The surface covered by this nanobody lies across the helices and C-terminal tail of its target, a four helix bundle protein from Cyanophyceae. A tryptophan sits amid a hydrophobic patch of leucine, isoleucine and methionine, with arginines along the edge. The tail supplies a second tryptophan and ends in an aspartate.

Target sequence: MGGTPKTALPPQDRAASLTDQIRRSSRSVCANLAEAWRKRRYKAAFVAKLNDCEAEAAETQVWLTFAVKCQYLTVEEVRELYGNYNQILSGLVKMIINPDNWLLD

Starting nanobody: EVQLVESGGGLVQPGGSLTLSCAASGFTGKVDNMAWYRQAPGKKRELVAGIFSFGLAFYMDSVKGRFTISRDNAKNSVYLQMNSLRAEDTAVYYCAAVLKKNGRLHEYWGQGTLVTVSS

All structures and changes in binding described here come from computation, with nothing measured at the bench. Residues are numbered sequentially along each chain, without an antibody numbering scheme.

In the starting model, target Trp37 is surrounded by the binder's Asn33 and Ala35 in CDR1, Tyr37 and Leu47 in the framework, and Phe52 and Phe58 in CDR2. Binder Phe54 and Leu56 cover the adjoining helical surface, while CDR3 meets the target's tail and Arg40. This design is our first baseline. Each mutant is made from the current baseline, compared with it, and replaces it only if predicted to be better.

Asn33Val/Met34Ile/Ala35Trp, in CDR1, is computed to be strongly unfavorable. Binder Asn33 and Ala35 lie against target Trp37 in the baseline, and Met34 only grazes it. The mutant has no reliable bound structure, so its contacts are unknown. One plausible reading is that a tryptophan cannot fit where alanine's methyl group meets the target's ring.

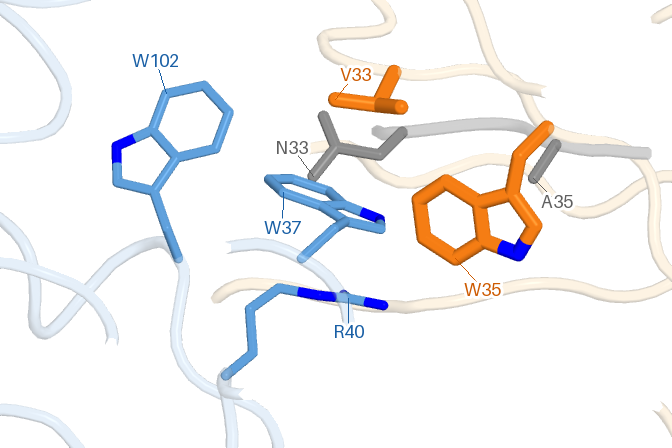
Ala35Trp and Asn33Val near target Trp37, Arg40 and Trp102, with old side chains in gray, new ones in orange and target residues in blue. Only one of the repeated predictions is pictured each time, with dashes for its possible hydrogen bonds; a bond that most other predictions lack is treated as absent in the text.

For Phe52Val/Arg104Asn/Glu107Met, the computed effect is very unfavorable. The mutations remove an aromatic ring from target Trp37 and Met95, along with the CDR3 charges that pair with target Asp105 and Arg40. The binder can no longer be placed with confidence, and we cannot separate the cost of lost packing from that of lost salt bridges.

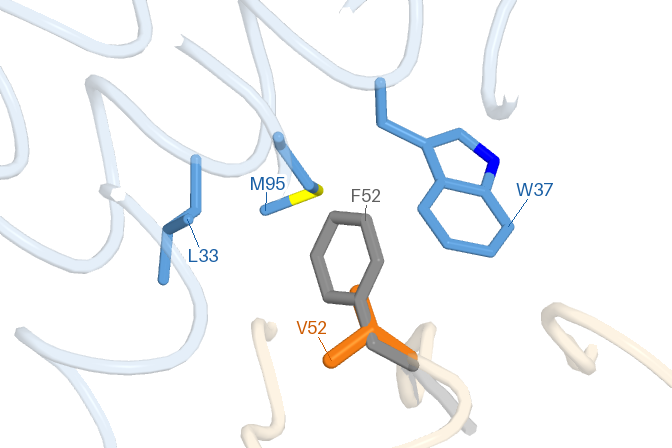
Phe52Val, overlaid on the baseline pose, with target Leu33, Trp37 and Met95.

The single CDR3 mutation His106Arg is computed to be favorable. The histidine just brushes target Asp105, and the arginine makes no lasting contact with the target. A positive charge near the acidic chain end might help at a distance, but the contacts do not explain the gain. Arg106 enters the baseline.

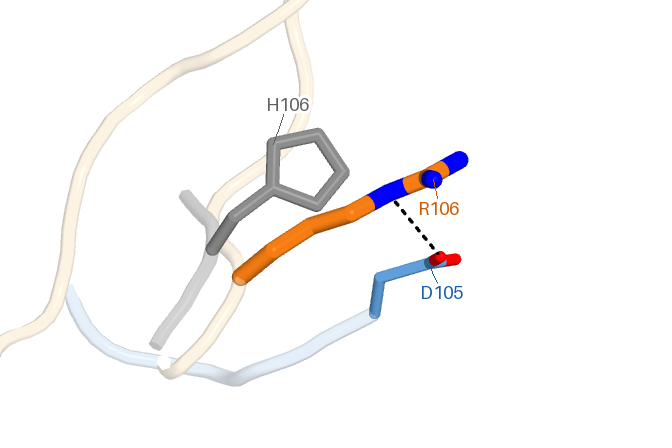
His106Arg shown with target Asp105.

Met34Ile/Phe58Tyr/Arg104Tyr is computed to be highly unfavorable, with no dependable pose. In the baseline, binder Phe58 rests on target Leu33, Ala34 and Trp37, a nonpolar setting that may poorly accommodate tyrosine's hydroxyl. The mutant also gives up the charge that pairs with target Asp105. Binder Met34 hardly reaches the target, though replacing it could affect the nanobody's own fold.

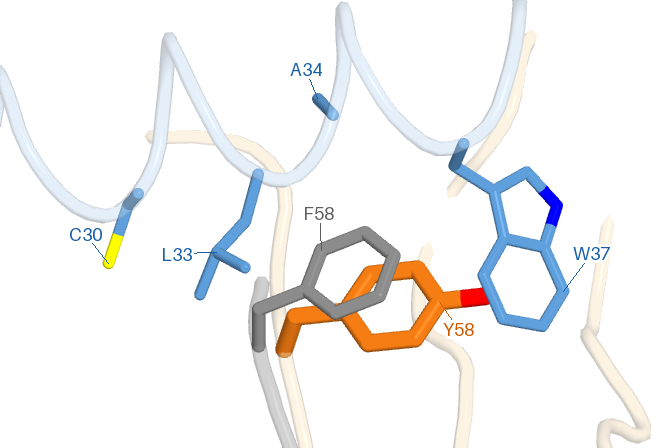
Phe58Tyr, superimposed on the baseline pose, beside target Cys30, Leu33, Ala34 and Trp37.

With Phe54His/Leu56Ile/Glu107Tyr, the change is computed to be strongly unfavorable. Baseline Phe54 covers target Gly91, Met95 and Trp102, Leu56 meets target Leu33 and Ile88, and Glu107 pairs with target Arg40. Added polarity and altered branching in CDR2 may spoil the hydrophobic fit, but the mutant's placement is too uncertain to check this.

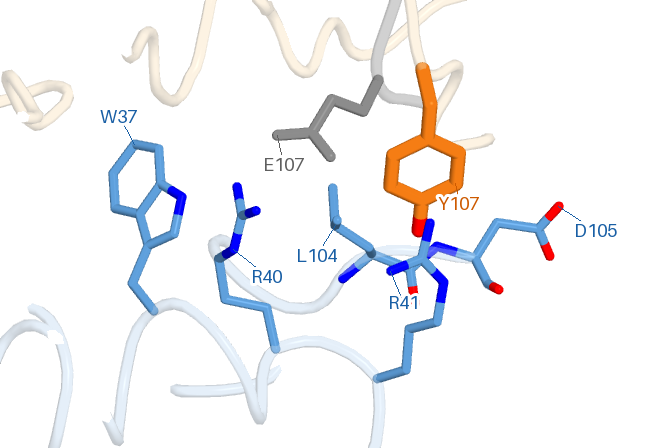
Glu107Tyr, laid onto the baseline pose, among target Trp37, Arg40, Arg41, Leu104 and Asp105.

Phe54Ile/Val98Asp/Arg104Lys is computed to be strongly favorable. Binder Ile54 touches the same residues as the phenylalanine, while its CDR2 neighbors gain contacts: Phe52 with target Phe46, and Leu56 with target Leu92. Perhaps the smaller side chain lets the loop settle closer. In CDR3, Asp98 keeps valine's contact with target Leu104 and adds a salt bridge to target Arg40, whereas Lys104 stays against target Asp105 without arginine's salt bridge. No one mutation can be credited from this mutant, and all three join the baseline.

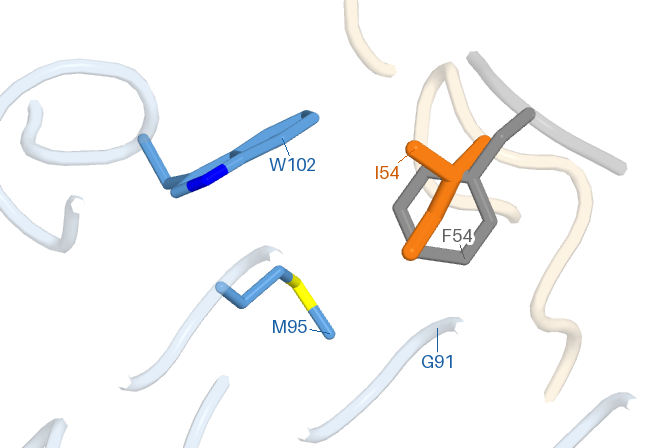
Phe54Ile with target Gly91, Met95 and Trp102.

The combination Met34Glu/Phe52Leu/Lys104Arg is computed to be very unfavorable. Binder Leu52 retains target Trp37 and Met95 but trades Phe46 for Leu33, and binder Leu56 loses target Leu92. Arg104 restores the salt bridge to target Asp105, which evidently does not compensate. Binder Glu34 remains marginal to the interface; this position usually faces a nanobody's core, where a charge would be costly.

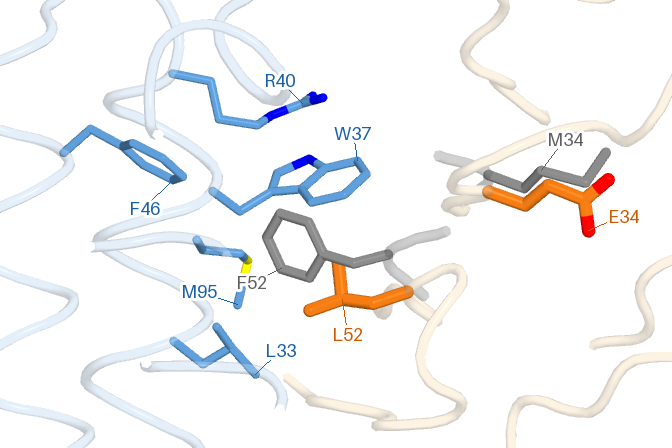
Phe52Leu and Met34Glu with target Leu33, Trp37, Arg40, Phe46 and Met95.

Ile54Phe/Leu99Val/Lys104Arg is computed to be unfavorable. Binder position 99 makes no stable target contact with either side chain, and Arg104 regains its salt bridge. Phe54 covers the same patch as isoleucine, yet the neighboring CDR2 contacts with target Phe46 and Leu92 disappear. A residue may therefore matter through how it positions its neighbors.

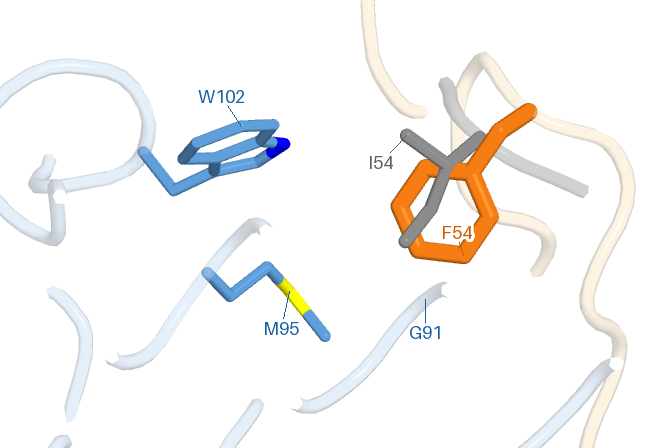
Ile54Phe beside target Gly91, Met95 and Trp102.

For Gly29Phe/Ile54Phe/Lys101Arg, the computed result is likewise unfavorable. Binder positions 29 and 101 have no steady hold on the target before or after, and the contacts with target Phe46 and Leu92 are lost again. Two mutants sharing only Ile54Phe now show the same defect, which supports the inference that isoleucine suits this position better.

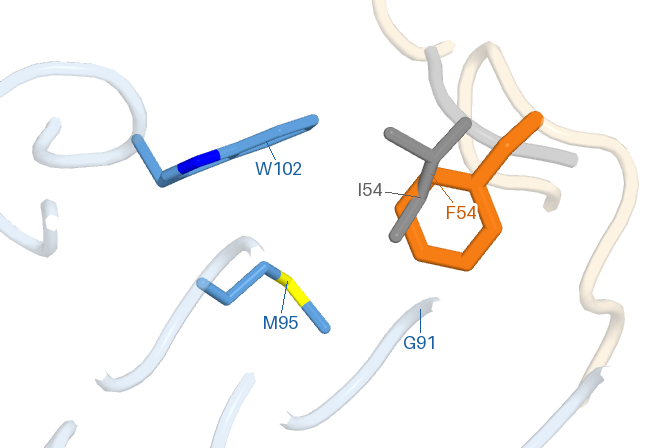
Target Gly91, Met95 and Trp102 around the Ile54Phe mutation.

Glu107Met alone is computed to be roughly neutral, so the baseline keeps glutamate. This CDR3 residue exchanges a salt bridge with target Arg40 for packing against target Leu104. The bridge may be dispensable because binder Asp98 also pairs with that arginine, or the new hydrophobic contact may repay its loss.

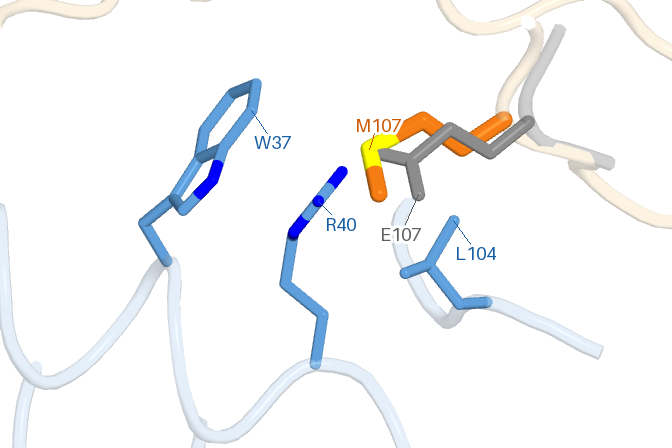
Glu107Met with target Trp37, Arg40 and Leu104.

Ile51Tyr/Ile54Val/Leu105Val is computed to make little difference and is not carried forward. Binder position 51 stays peripheral, while Val54, branched like isoleucine, keeps the existing contacts and adds target Lys94. Binder Val105 gives up leucine's packing on target Trp102, Leu103 and Leu104, but preserves the backbone pairing with target Asp105 and adds a hydrogen bond there. Elsewhere, binder Asn33 gains a hydrogen bond to the backbone of target Trp102, and binder Met60 leaves target Arg38. Gains and losses appear to cancel.

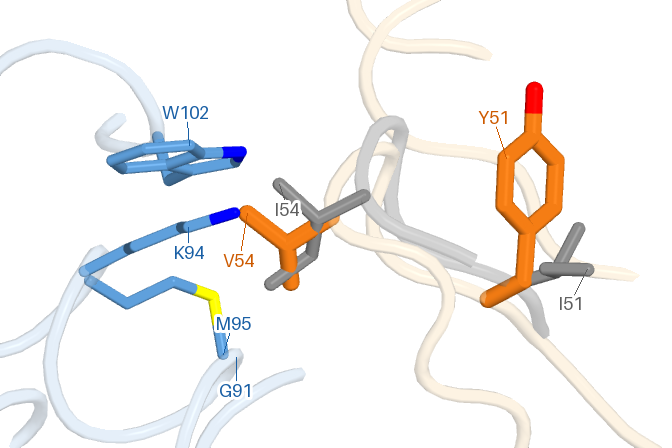
Ile54Val and Ile51Tyr with target Gly91, Lys94, Met95 and Trp102.

On its own, Asp98Tyr is computed to be unfavorable. The tyrosine lies against target Trp37, Arg40 and Leu104 but cannot form aspartate's salt bridge. Although binder Lys100 gains a hydrogen bond to target Asn101, binder Ile54, Met60 and Leu105 lose contact with target Trp102, Arg38 and Leu104, respectively. This isolated change suggests that a compact acid fits beside the arginine better than a bulky ring does.

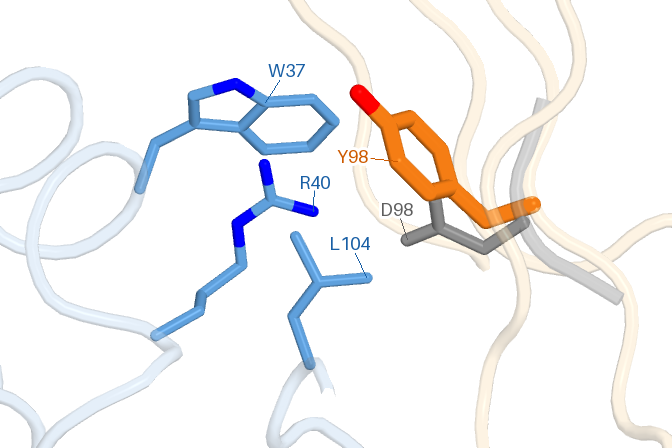
Asp98Tyr beside target Trp37, Arg40 and Leu104.

Phe52Trp/Ile54Met/Leu105Tyr is computed to be unfavorable by a wide margin. Binder Trp52 extends phenylalanine's contacts to target Ala36 and Arg40, and Met54 touches the same residues as isoleucine. Binder Tyr105, however, only skims the target's tail, losing both the packing and the backbone hydrogen bond to Asp105. Release of the tail is a likely cause, though crowding in CDR2 may contribute.

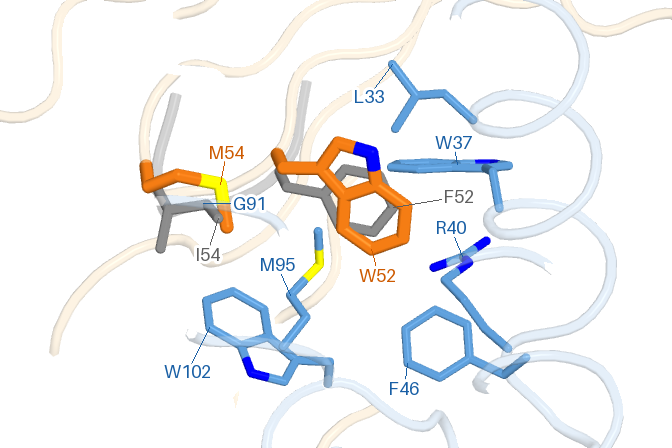
Phe52Trp and Ile54Met with target residues including Trp37, Arg40, Phe46 and Met95.

Together, Ala35Tyr/Phe52Tyr/Phe58Tyr are computed to be strongly unfavorable. All three binder positions contact target Trp37 in the baseline, and the mutant yields no trustworthy complex. Extra bulk at position 35 and hydroxyls on both CDR2 rings probably conflict with a snug, largely nonpolar pocket.

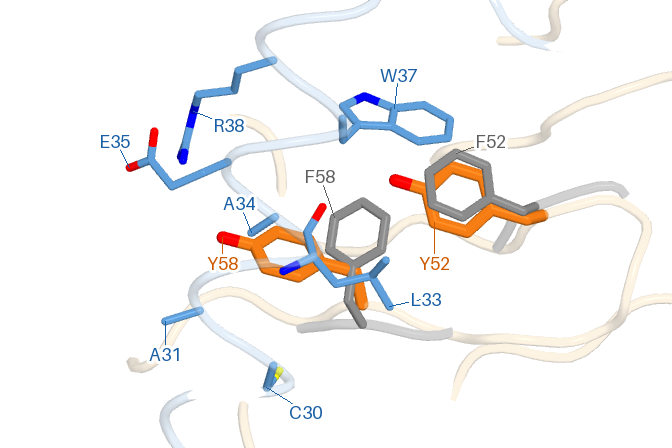
Phe52Tyr and Phe58Tyr, overlaid on the baseline pose, near target residues including Leu33, Ala34, Trp37 and Arg38.

The computed effect of Asp32Asn/Ser53Asp/Lys104Arg is about neutral, and the baseline stands. Binder position 32 remains at the fringe. Where Ser53 scarcely reaches target Trp102, Asp53 packs against it and forms a hydrogen bond. Binder Arg104 and Glu107 also gain salt bridges to target Asp105 and Arg41, respectively. The contacts do not explain why these additions bring no net benefit.

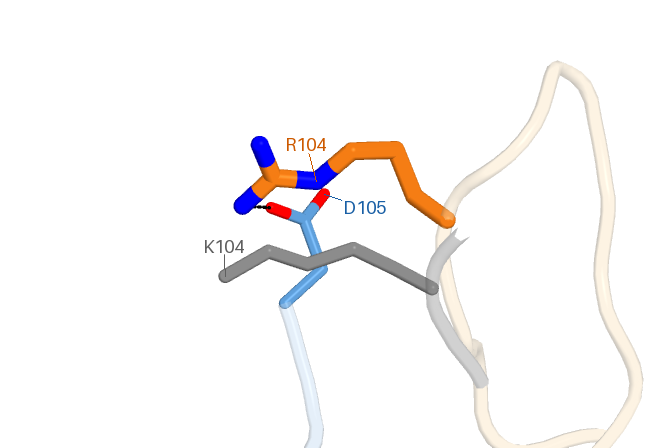
Lys104Arg next to target Asp105.

Asn33Gln/Ile54Leu/Lys100Tyr is computed to be highly unfavorable, leaving the binding pose unresolved. It lengthens a side chain resting on target Trp37, shifts the branch point of one on target Gly91, Met95 and Trp102, and puts a ring where lysine grazes target Asn101. Even conservative substitutions may disturb a close fit, although we cannot tell which matters here.

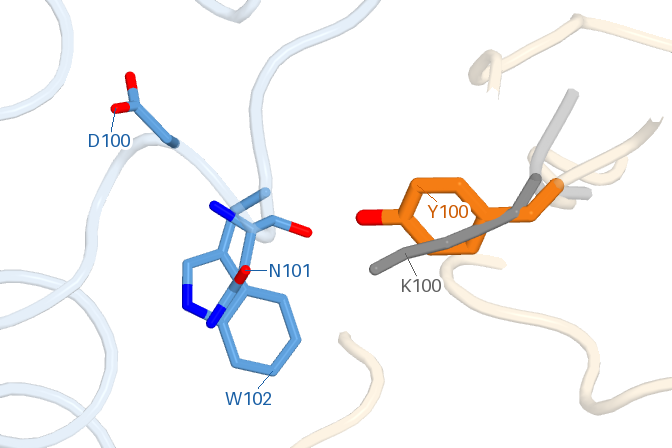
Lys100Tyr, superimposed on the baseline pose, with target Asp100, Asn101 and Trp102.

With Asn33Gly/Ser53Asp/Ala57Thr, the change is computed to be favorable, and all three mutations enter the baseline. Binder Gly33 largely withdraws from target Trp37, Asp53 again hydrogen-bonds to target Trp102, and Thr57, like alanine, hardly touches target Leu33. Binder Leu47 takes over from Met60 against target Arg38, and Ile54 loses target Trp102. Since Asp53 also appears in a neutral mutant, any benefit from it may depend on its companions, perhaps on the room that glycine leaves.

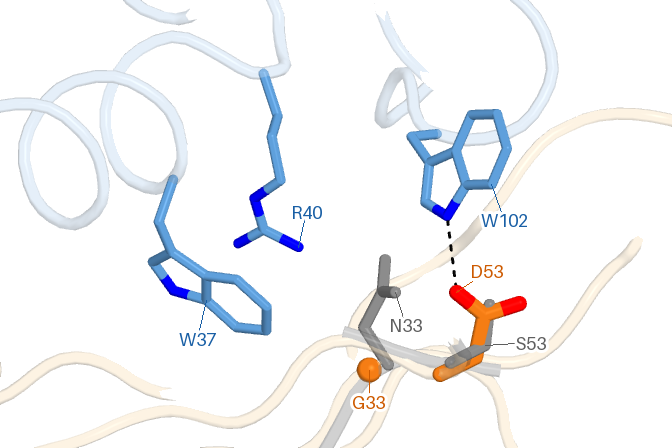
Asn33Gly and Ser53Asp with target Trp37, Arg40 and Trp102.

Ile54Leu/Leu56Ser/Phe58Ile is computed to be very unfavorable, and no convincing pose emerges. Baseline Leu56 spans two target helices, touching Leu33 on one and Ile88, Gly91 and Leu92 on the other. A small polar serine is unlikely to fill that role. The mutant also reshapes binder position 54 and removes a flat ring from target Leu33, Ala34 and Trp37.

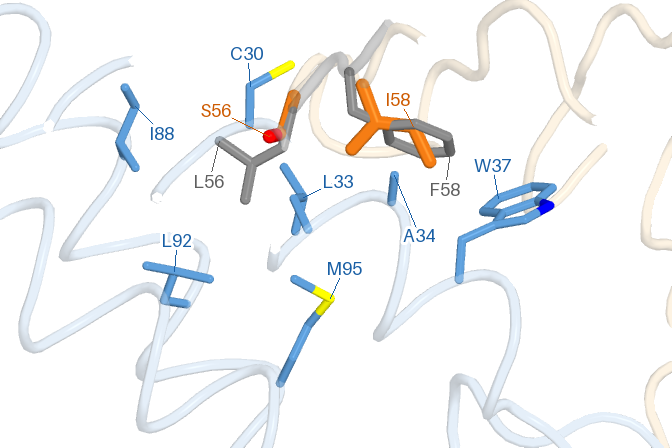
Leu56Ser and Phe58Ile, laid onto the baseline pose, with target residues including Leu33, Trp37, Ile88 and Leu92.

The best design overall carries Asn33Gly/Ser53Asp/Phe54Ile/Ala57Thr/Val98Asp/Arg104Lys/His106Arg. It is computed to be far more favorable than the starting nanobody, and its interface is predicted with confidence.

Final nanobody: EVQLVESGGGLVQPGGSLTLSCAASGFTGKVDGMAWYRQAPGKKRELVAGIFDIGLTFYMDSVKGRFTISRDNAKNSVYLQMNSLRAEDTAVYYCAADLKKNGKLREYWGQGTLVTVSS

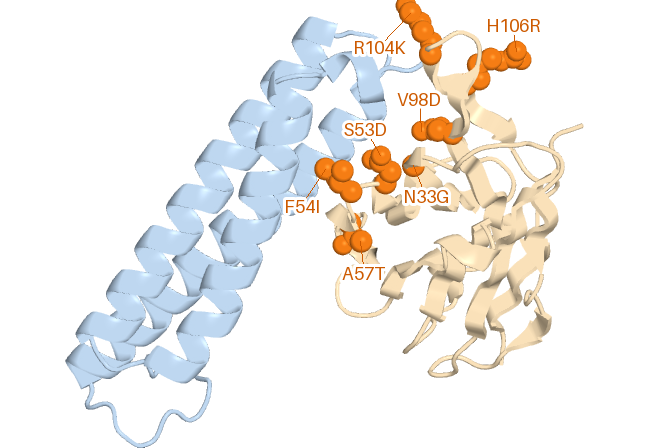
The final complex, with the target in pale blue, the binder in pale orange and side chains that differ from the start as orange spheres.

Against this target, the predictions favor a close-fitting pocket around its Trp37. The binder builds it from a small Ala35, a hydrogen-bonding Tyr37, and the nonpolar Leu47, Phe52 and Phe58. Beside the pocket, they favor leucine at binder position 56 to bridge the helices, and a compact, beta-branched residue at 54 over target Gly91 and Met95: isoleucine, with valine apparently tolerated.

At the rim, the predictions favor aspartate at binder position 98 facing target Arg40, after which the charge at binder position 107 seems optional. Binder position 105 should keep its backbone hydrogen bond to target Asp105, as the aliphatic leucine and valine both do. Binder Asp53, facing target Trp102, is favored in combination with Gly33 and Thr57, and Arg106 is favored despite lacking a steady contact.

The changes to avoid are large rings at binder positions 35, 54, 98 and 105, replacement of the phenylalanines at 52 and 58, and polar groups in the hydrophobic center. Most of these warnings come from mutants with several mutations, so they apply more firmly to those combinations than to any one residue.